Researcher: The target is a DUF3303 domain-containing protein.

Target sequence: MPHYHITFTHSLENCMGVPNPDKEAMELWKQIEPNASDNNVKIEFFKMNPTEHKIFMLLEAEDYLDIEKTIGQCKKTGVFSITPVIDWSVGSKLNEE

Starting minibinder sequence: SIPKVIRKFFSDELIEEYMKYAYLLGPDFDILDNESKSLFLEFGGDLEKGVKGFLEGAIYLAEQDGMSKEFINRLKDLLENKAKDVVKFLESN

Predicted starting complex, target first:
Amino acid sequence: MPHYHITFTHSLENCMGVPNPDKEAMELWKQIEPNASDNNVKIEFFKMNPTEHKIFMLLEAEDYLDIEKTIGQCKKTGVFSITPVIDWSVGSKLNEE
Amino acid sequence: SIPKVIRKFFSDELIEEYMKYAYLLGPDFDILDNESKSLFLEFGGDLEKGVKGFLEGAIYLAEQDGMSKEFINRLKDLLENKAKDVVKFLESN
């Protein structure tokens, strides 16, 4: 089953770690876990660094569409990088034919 | 920057629209540009299935966010009629 590593950095206007956080952005991000459950996406980890304004996830899903449904409108709150990843044991053998 | 699939398969007018929505679609098309080998392995040696999956995701996002009919129709044409051409392009680039 495909795995996707996700990094996120929010824009300044959508910062959630300040005294008056953007409530709309926070509400969108609170939906990640229920959205993953609704779309058969497994969250391997979901971590944040509020000082650097970064979020890191590793997601597992059969179809990429389910990743997008899980993320939902969170893409409006900052910059995403989504990287498909495989096990080291598989990747290290790619050029051994 | 403009993903290779966008540059290859979209008109200049549609590329201009893409740039307005790059925050939305950029991650998807960056995957196609840079990670096709990972997609091949994750889909059990079926890169076309992987490409179609990402095109379906892009269509969903484009419709949800109200991109132009012309842009959405180009994505659907790639999904329905040109997926093998996209695969051949990715394999050679």
């Amino acid at each position: 089953m495909p795995h996707y590593h996700i990094t996120f950095t929010h824009s300044l206007e959508n910062c959630m770690g300040v005294p008056n956080p953007d409530k709309e952005a926070m509400e969108l991000w609170k939906q990640i876990e229920p959205n993953a459950s609704d779309n058969n996406v497994k969250i391997e980890f979901f971590k944040m660094n509020p000082t650097e304004h970064k979020i890191f996830m590793l997601l597992e899903a059969e179809d990429y569409l389910d990743i997008e449904k899980t993320i939902g409108q969170c893409k409006k709150t900052g910059v995403f990088s989504i990287t498909p990843v495989i096990d080291w044991s598989v990747g290290s053998k790619l050029n051994e034919e | 920057s403009i993903p290779k699939v966008i540059r290859k398969f979209f008109s200049d007018e549609l590329i201009e629209e893409y740039m307005k929505y790059a925050y939305l679609l950029g991650p998807d098309f960056d995957i196609l540009d840079n990670e096709s080998k990972s997609l091949f392995l994750e889909f059990g040696g079926d890169l076309e299935k992987g490409v179609k999956g990402f095109l379906e995701g892009a269509i969903y996002l484009a419709e949800q966010d109200g991109m132009s009919k012309e842009f959405i129709n180009r994505l659907k044409d790639l999904l329905e009629n040109k997926a093998k051409d996209v695969v051949k392009f990715l394999e050679s680039n």

Modeller: All structures and binding changes here are computed predictions, not measurements.

Researcher: Estimate whether Asp28Ile + Phe54Val, in binder helices 2 and 3 respectively, improves, impairs, or maintains binding.

Modeller: Likely maintains, so the starting design remains our reference, the best so far. Binder Asp28 hydrogen-bonds to target Tyr64 and forms a salt bridge with Lys75, but sits near the target's negative Glu68. Isoleucine trades both bonds and that repulsion for packing against Tyr64 and Glu68, while the smaller binder Val54 only grazes Tyr64. Gains and losses may cancel.

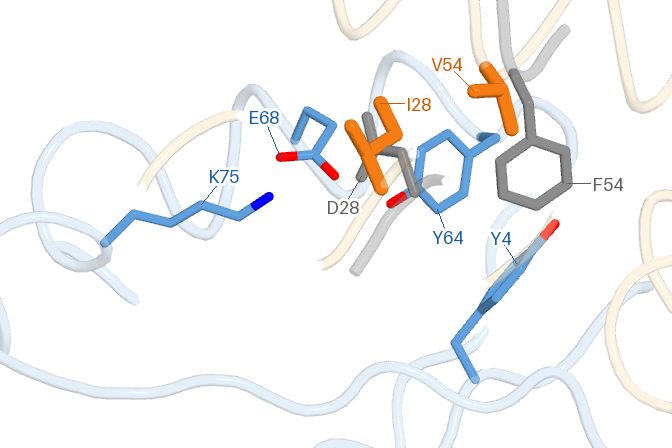
Asp28Ile + Phe54Val, with old side chains in gray, new ones in orange, and target Tyr4, Tyr64, Glu68 and Lys75 in blue. Throughout, dashed lines are the polar contacts of just the one model drawn; the discussion ignores those that don't recur across predictions.

Researcher: Does Glu35Lys + Phe54Val leave binding unchanged?

Modeller: No, predicted binding goes up sharply, and this mutant becomes the reference. In binder helix 2, Glu35 only rests against target Pro84. Lysine keeps that contact, lies along target Thr83, and donates hydrogen bonds to Ser81, Thr83 and the Ile82 backbone on the same strand. Binder Val54 here retains packing with target Tyr64. The new bonds are the likeliest explanation, though neither swap appears alone.

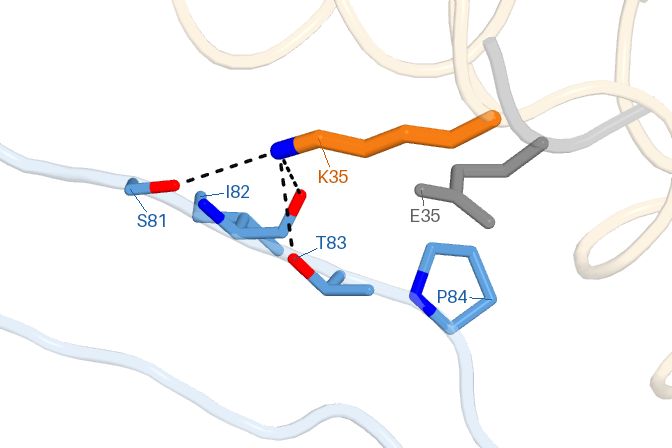
Glu35Lys beside target Ser81, Ile82, Thr83 and Pro84.

Researcher: How's binding affected by Asp28Tyr + Gly53Glu?

Modeller: Very negatively, in the prediction. The mutant has no reliable placement, so its contacts are unknown. Tyrosine cannot keep binder Asp28's salt bridge to target Lys75. Gly53, in binder helix 3, lies just beside target Tyr64 and Leu65, where a long, charged glutamate may not fit.

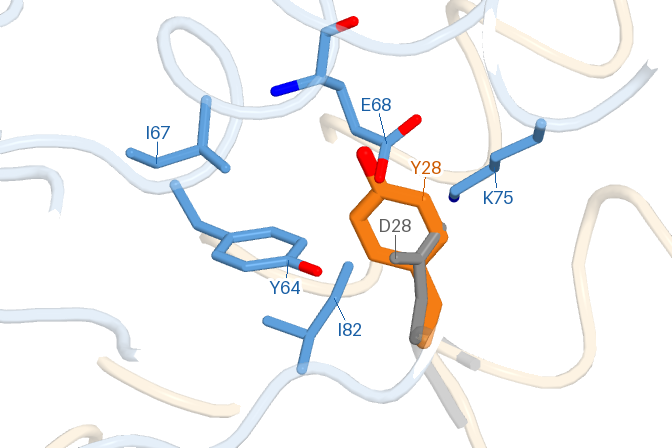
Asp28Tyr laid onto the reference pose, with target Tyr64, Ile67, Glu68, Lys75 and Ile82.

Researcher: True or false: compared with the reference, Glu56Asn + Tyr60Gln changes binding very little.

Modeller: False; modelled binding deteriorates greatly. In binder helix 3, Tyr60 spans target Leu65 and Lys69, whereas glutamine reaches only Leu65. Binder Asn56 fits closer to Leu65 than glutamate does, but binder Tyr23 loses target Lys75. Removing the broad aromatic surface plausibly costs more than the asparagine returns.

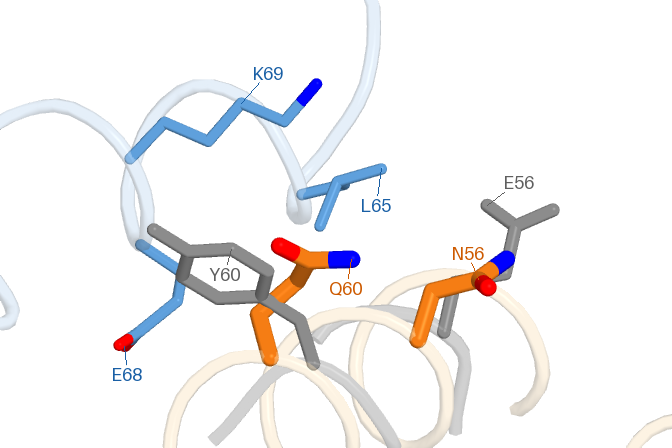
Glu56Asn + Tyr60Gln with target Leu65, Glu68 and Lys69.

Researcher: Will the target be bound less tightly after Leu24Arg + Leu61Phe?

Modeller: Yes, much less tightly, by prediction. Arg24, in binder helix 2, keeps leucine's packing and backbone hydrogen bond with target Lys75 and adds a salt bridge to target Glu68, but brings a positive charge near that lysine. In helix 3, binder Phe61 largely loses leucine's contact with Glu68. Repulsion and poorer fit may outweigh both the bridge and a new contact between binder Lys37 and target Pro84.

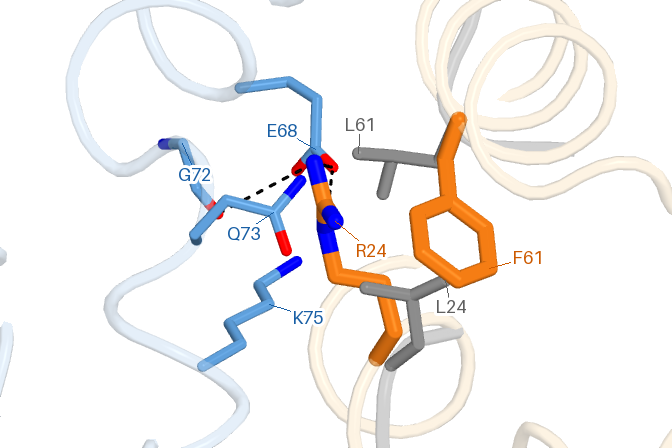
Leu24Arg + Leu61Phe with target Glu68, Gly72, Gln73 and Lys75.

Researcher: Estimate whether Leu41Tyr + Glu42Asp, both in binder helix 2, improves, impairs, or maintains binding.

Modeller: Likely maintains, and the reference stays. Binder Leu41 nestles against target Ile86 and Leu94, while tyrosine finds no lasting partner. Binder Glu42 touches target Pro2, His3 and Pro84 through Ile86 and bonds to the His3 backbone; the shorter aspartate keeps only Ile86. The contacts don't explain why these losses cost so little.

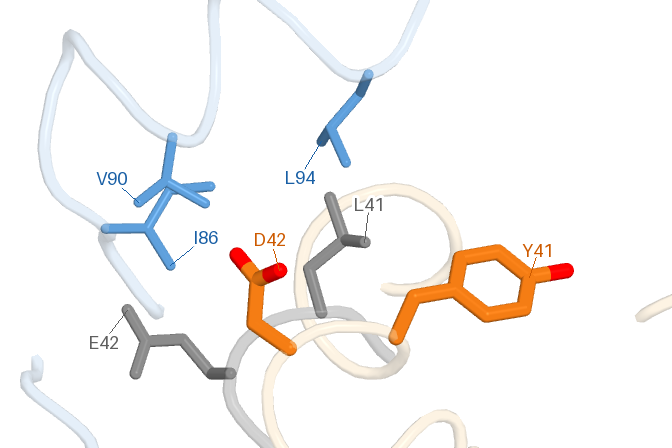
Leu41Tyr + Glu42Asp, with the reference laid onto the new pose, near target Ile86, Val90 and Leu94.

Researcher: Does Leu24Glu + Pro27Val leave binding unchanged?

Modeller: No, computed binding goes down steeply. Pro27, in binder helix 2, sits against the target's hydrophobic Phe80 and Ile82; valine leaves them and merely brushes target Lys75. Binder Glu24 loses leucine's packing and backbone bond with Lys75 and hardly reaches target Lys76, which binder Tyr23 also releases. This end of the helix seems to lose its seating.

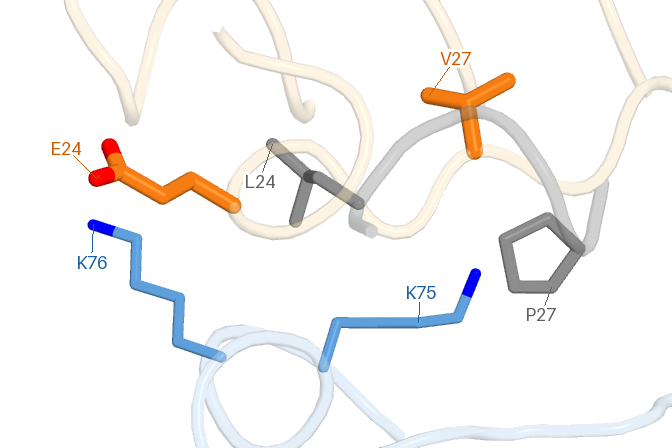
Leu24Glu + Pro27Val, with the reference laid onto the new pose, near target Lys75 and Lys76.

Researcher: How's binding affected by Leu41Arg + Lys49Met?

Modeller: Negatively, by a large predicted margin. Arginine gives up binder Leu41's hydrophobic contacts with target Ile86 and Leu94, and methionine removes the salt bridge from Lys49, in binder helix 3, to target Glu62. Neither newcomer holds a contact. Since an earlier mutant tolerates losing Leu41, the missing bridge or the added charge at 41 may matter more.

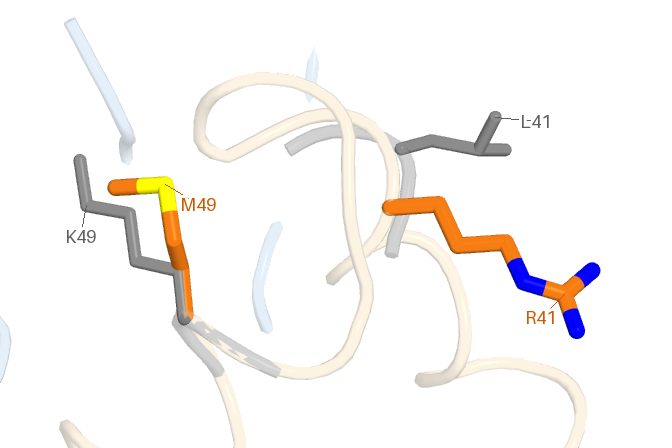
Leu41Arg + Lys49Met, with the reference laid onto the new pose and no target residue near enough to draw.

Researcher: True or false: compared with the reference, Asp28Ile + Gly53Ser changes binding very little.

Modeller: False; predicted binding improves, and both swaps join the reference. Binder Ile28 again replaces aspartate's mixed charge interactions with packing against target Tyr64 and Glu68. Binder Ser53 offers a small hydroxyl that bonds to the Tyr64 backbone, where glycine scarcely makes contact, although binder Leu24 loses its packing with target Lys75. Asp28Ile is neutral in its earlier pairing, which hints at the serine, but the backgrounds differ.

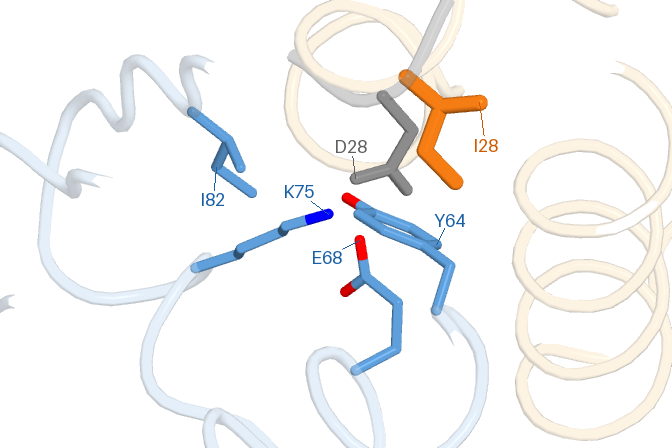
Asp28Ile among target Tyr64, Glu68, Lys75 and Ile82.

Researcher: Will the target be bound less tightly after Tyr23Glu + Glu42Ile?

Modeller: Yes, it is expected to be held less tightly. Tyr23, in binder helix 2, leans on target Lys75, and glutamate makes no stable contact despite its complementary charge. Binder Ile42 meets target Pro2, Tyr4, Pro84 and Val85, but lacks Glu42's hydrogen bonds to the target backbone at His3 and Val85. Either swap could be responsible.

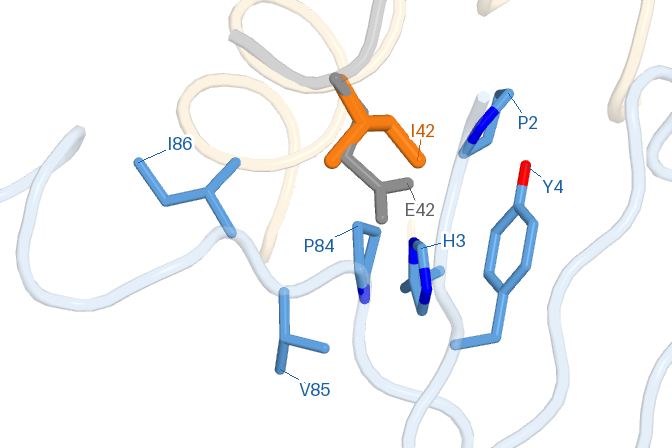
Glu42Ile with target Pro2, His3, Tyr4 and Pro84 through Ile86.

Researcher: Estimate whether Lys35Thr + Gly57Tyr improves, impairs, or maintains binding.

Modeller: Likely impairs, severely, and the modelled pose is uncertain. Threonine is probably too short to reproduce binder Lys35's bonds to target Ser81, Ile82 and Thr83. Gly57, in binder helix 3, skims target Tyr64, Leu65 and Glu68, so a bulky ring there could wedge the proteins apart.

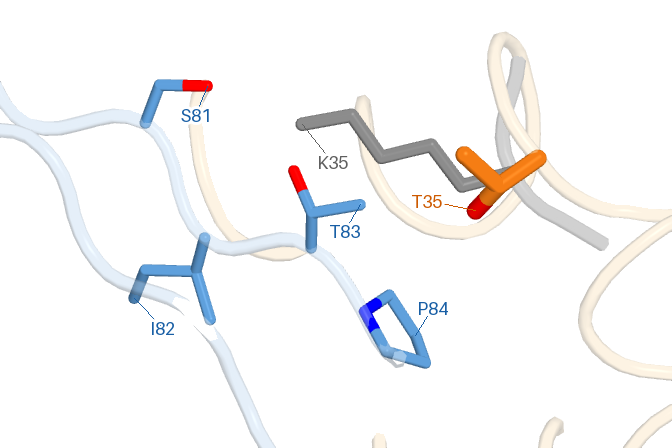
Lys35Thr laid onto the reference pose, with target Ser81 through Pro84.

Researcher: Does Ile28Arg + Tyr60Lys leave binding unchanged?

Modeller: No, predicted binding drops a long way, leaving no trustworthy pose. In the reference, binder Ile28 covers target Tyr64 and Glu68, and binder Tyr60 covers target Leu65, Glu68 and Lys69. Positive charges might seem suited to Glu68, but the target's Lys69 and Lys75 are nearby, and flexible, charged chains may replace that packing poorly.

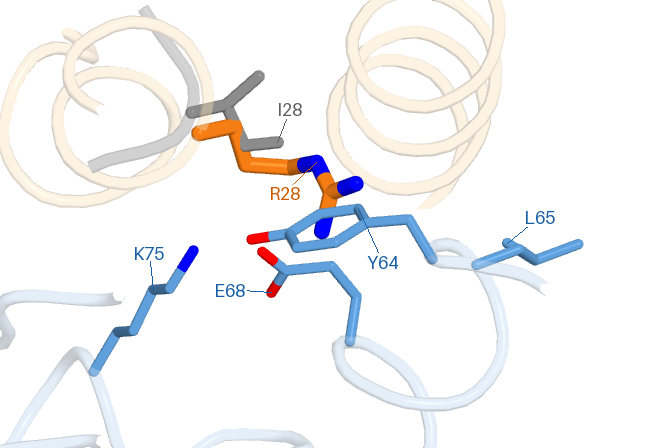
Ile28Arg laid onto the reference pose, with target Tyr64, Leu65, Glu68 and Lys75.

Researcher: How's binding affected by Glu42Leu + Leu61Ile?

Modeller: Negatively, as modelled. Binder Leu42 contacts target Pro2, Tyr4, Pro84 and Ile86 without glutamate's bonds to the backbone, while binder Ile61 still meets target Glu68. Binder Leu24 regains target Lys75 as Tyr23 loses it, and binder Phe43 and Val54 slip off target Pro2 and Tyr64 respectively. The cost may therefore be spread across the interface.

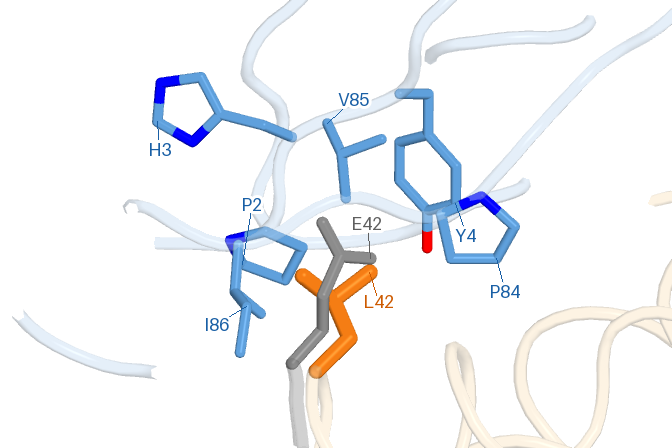
Glu42Leu with target Pro2, His3, Tyr4 and Pro84 through Ile86.

Researcher: True or false: compared with the reference, Ile31Tyr + Ser53Arg changes binding very little.

Modeller: False; computed binding deteriorates badly, and the mutant cannot be placed with confidence. Ile31, in binder helix 2, fits among target Tyr64, Ile82 and Pro84, and binder Ser53 bonds to the Tyr64 backbone. Both replacements are larger, so crowding is a reasonable guess.

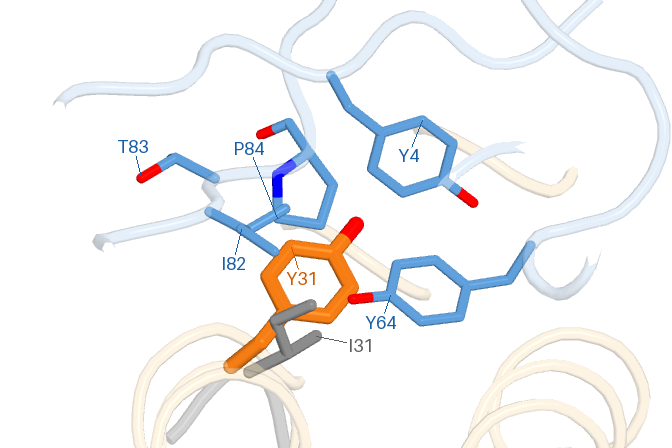
Ile31Tyr laid onto the reference pose, with target Tyr4, Tyr64 and Ile82 through Pro84.

Researcher: Will the target be bound less tightly after Glu42Ala + Glu56Arg?

Modeller: No, more tightly according to the prediction, making this the reference. Binder Glu56 only brushes target Leu65, whereas arginine forms a salt bridge with target Asp63, which also gains a hydrogen bond from binder Ser53. Binder Ala42 surrenders glutamate's hydrogen bonds and most of its packing, and binder Leu24 replaces Tyr23 against target Lys75. Engaging the acidic loop plausibly drives the gain, though the swaps aren't separated.

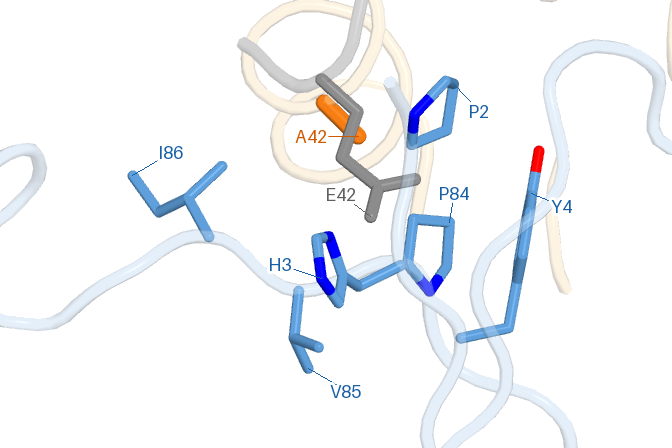
Glu42Ala with target Pro2, His3, Tyr4 and Pro84 through Ile86.

Researcher: Estimate whether Leu41Pro + Phe43Pro improves, impairs, or maintains binding.

Modeller: Likely impairs, with a large predicted loss. Binder position 41 leaves target Ile86 and Leu94 for a faint touch on Pro2, while position 43 moves from target Pro2 to Ile86 and Val90. Binder Tyr23 regains target Lys75, but binder Lys35 loses target Thr83 and Pro84. Proline cannot donate a backbone hydrogen bond, so the pair probably distorts helix 2.

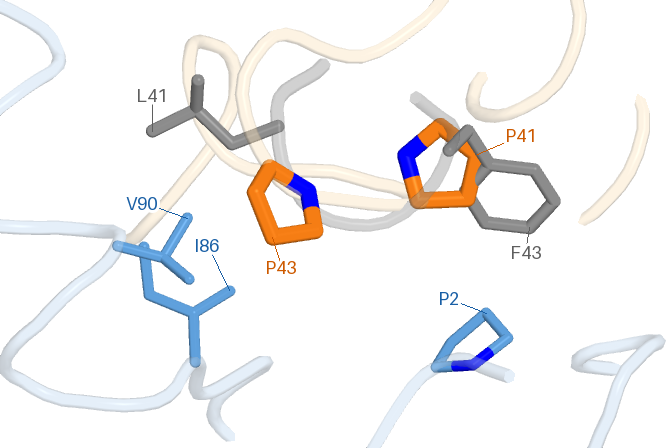
Leu41Pro + Phe43Pro, with the reference laid onto the new pose, near target Pro2, Ile86 and Val90.

Researcher: Does Lys35Leu + Ser38Leu leave binding unchanged?

Modeller: No, expected binding goes down. Binder Leu35 preserves the packing against target Thr83 and Pro84 but cannot make lysine's hydrogen bonds. A turn along helix 2, binder position 38 shifts from target Pro84 to Ile86. This suggests that packing alone serves the strand less well, though either swap may contribute.

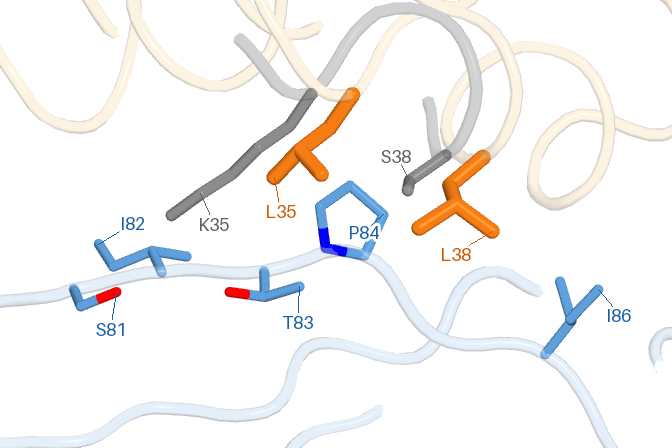
Lys35Leu + Ser38Leu with target Ser81 through Pro84 and Ile86.

Researcher: Which design ranks highest overall?

Modeller: The one carrying Asp28Ile + Glu35Lys + Glu42Ala + Gly53Ser + Phe54Val + Glu56Arg. It is predicted to bind far better than the start, with a confidently modelled interface.

Its sequence: SIPKVIRKFFSDELIEEYMKYAYLLGPIFDILDNKSKSLFLAFGGDLEKGVKSVLRGAIYLAEQDGMSKEFINRLKDLLENKAKDVVKFLESN

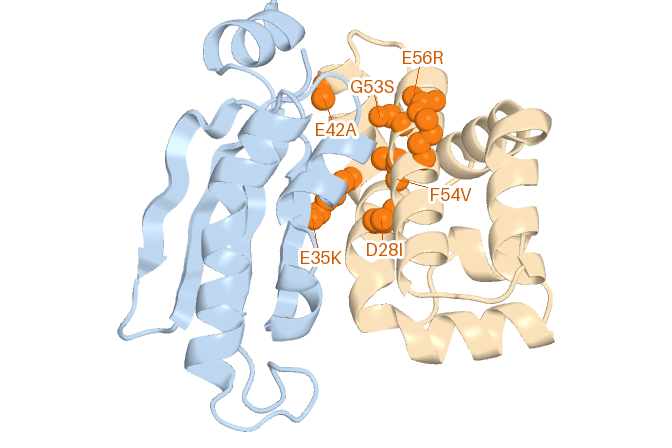
The whole final complex, with the target pale blue, the binder pale orange, and side chains that differ from the start as orange spheres.

Researcher: What does this target want from a binder?

Modeller: On binder helix 2, the predictions favor a long hydrogen-bond donor, Lys35, facing the target strand from Ser81 to Thr83. They also favor nonpolar side chains of modest size: Leu24 against target Lys75, Pro27 against Phe80 and Ile82, and Ile28 and Ile31 around Tyr64. Position 42 can be small, despite glutamate's many contacts there.

On helix 3, they favor Lys49 and Arg56 opposite the target's acidic Glu62 and Asp63, a small polar Ser53 by the Tyr64 backbone, and aromatic Tyr60 across target Leu65, Glu68 and Lys69.

Because the swaps come in pairs, the warnings are inferences. The predictions favor avoiding bulky residues at binder positions 31, 53 and 57, charges at 24, arginine or tyrosine at 28, large aliphatic chains at 42, and prolines at 41 and 43.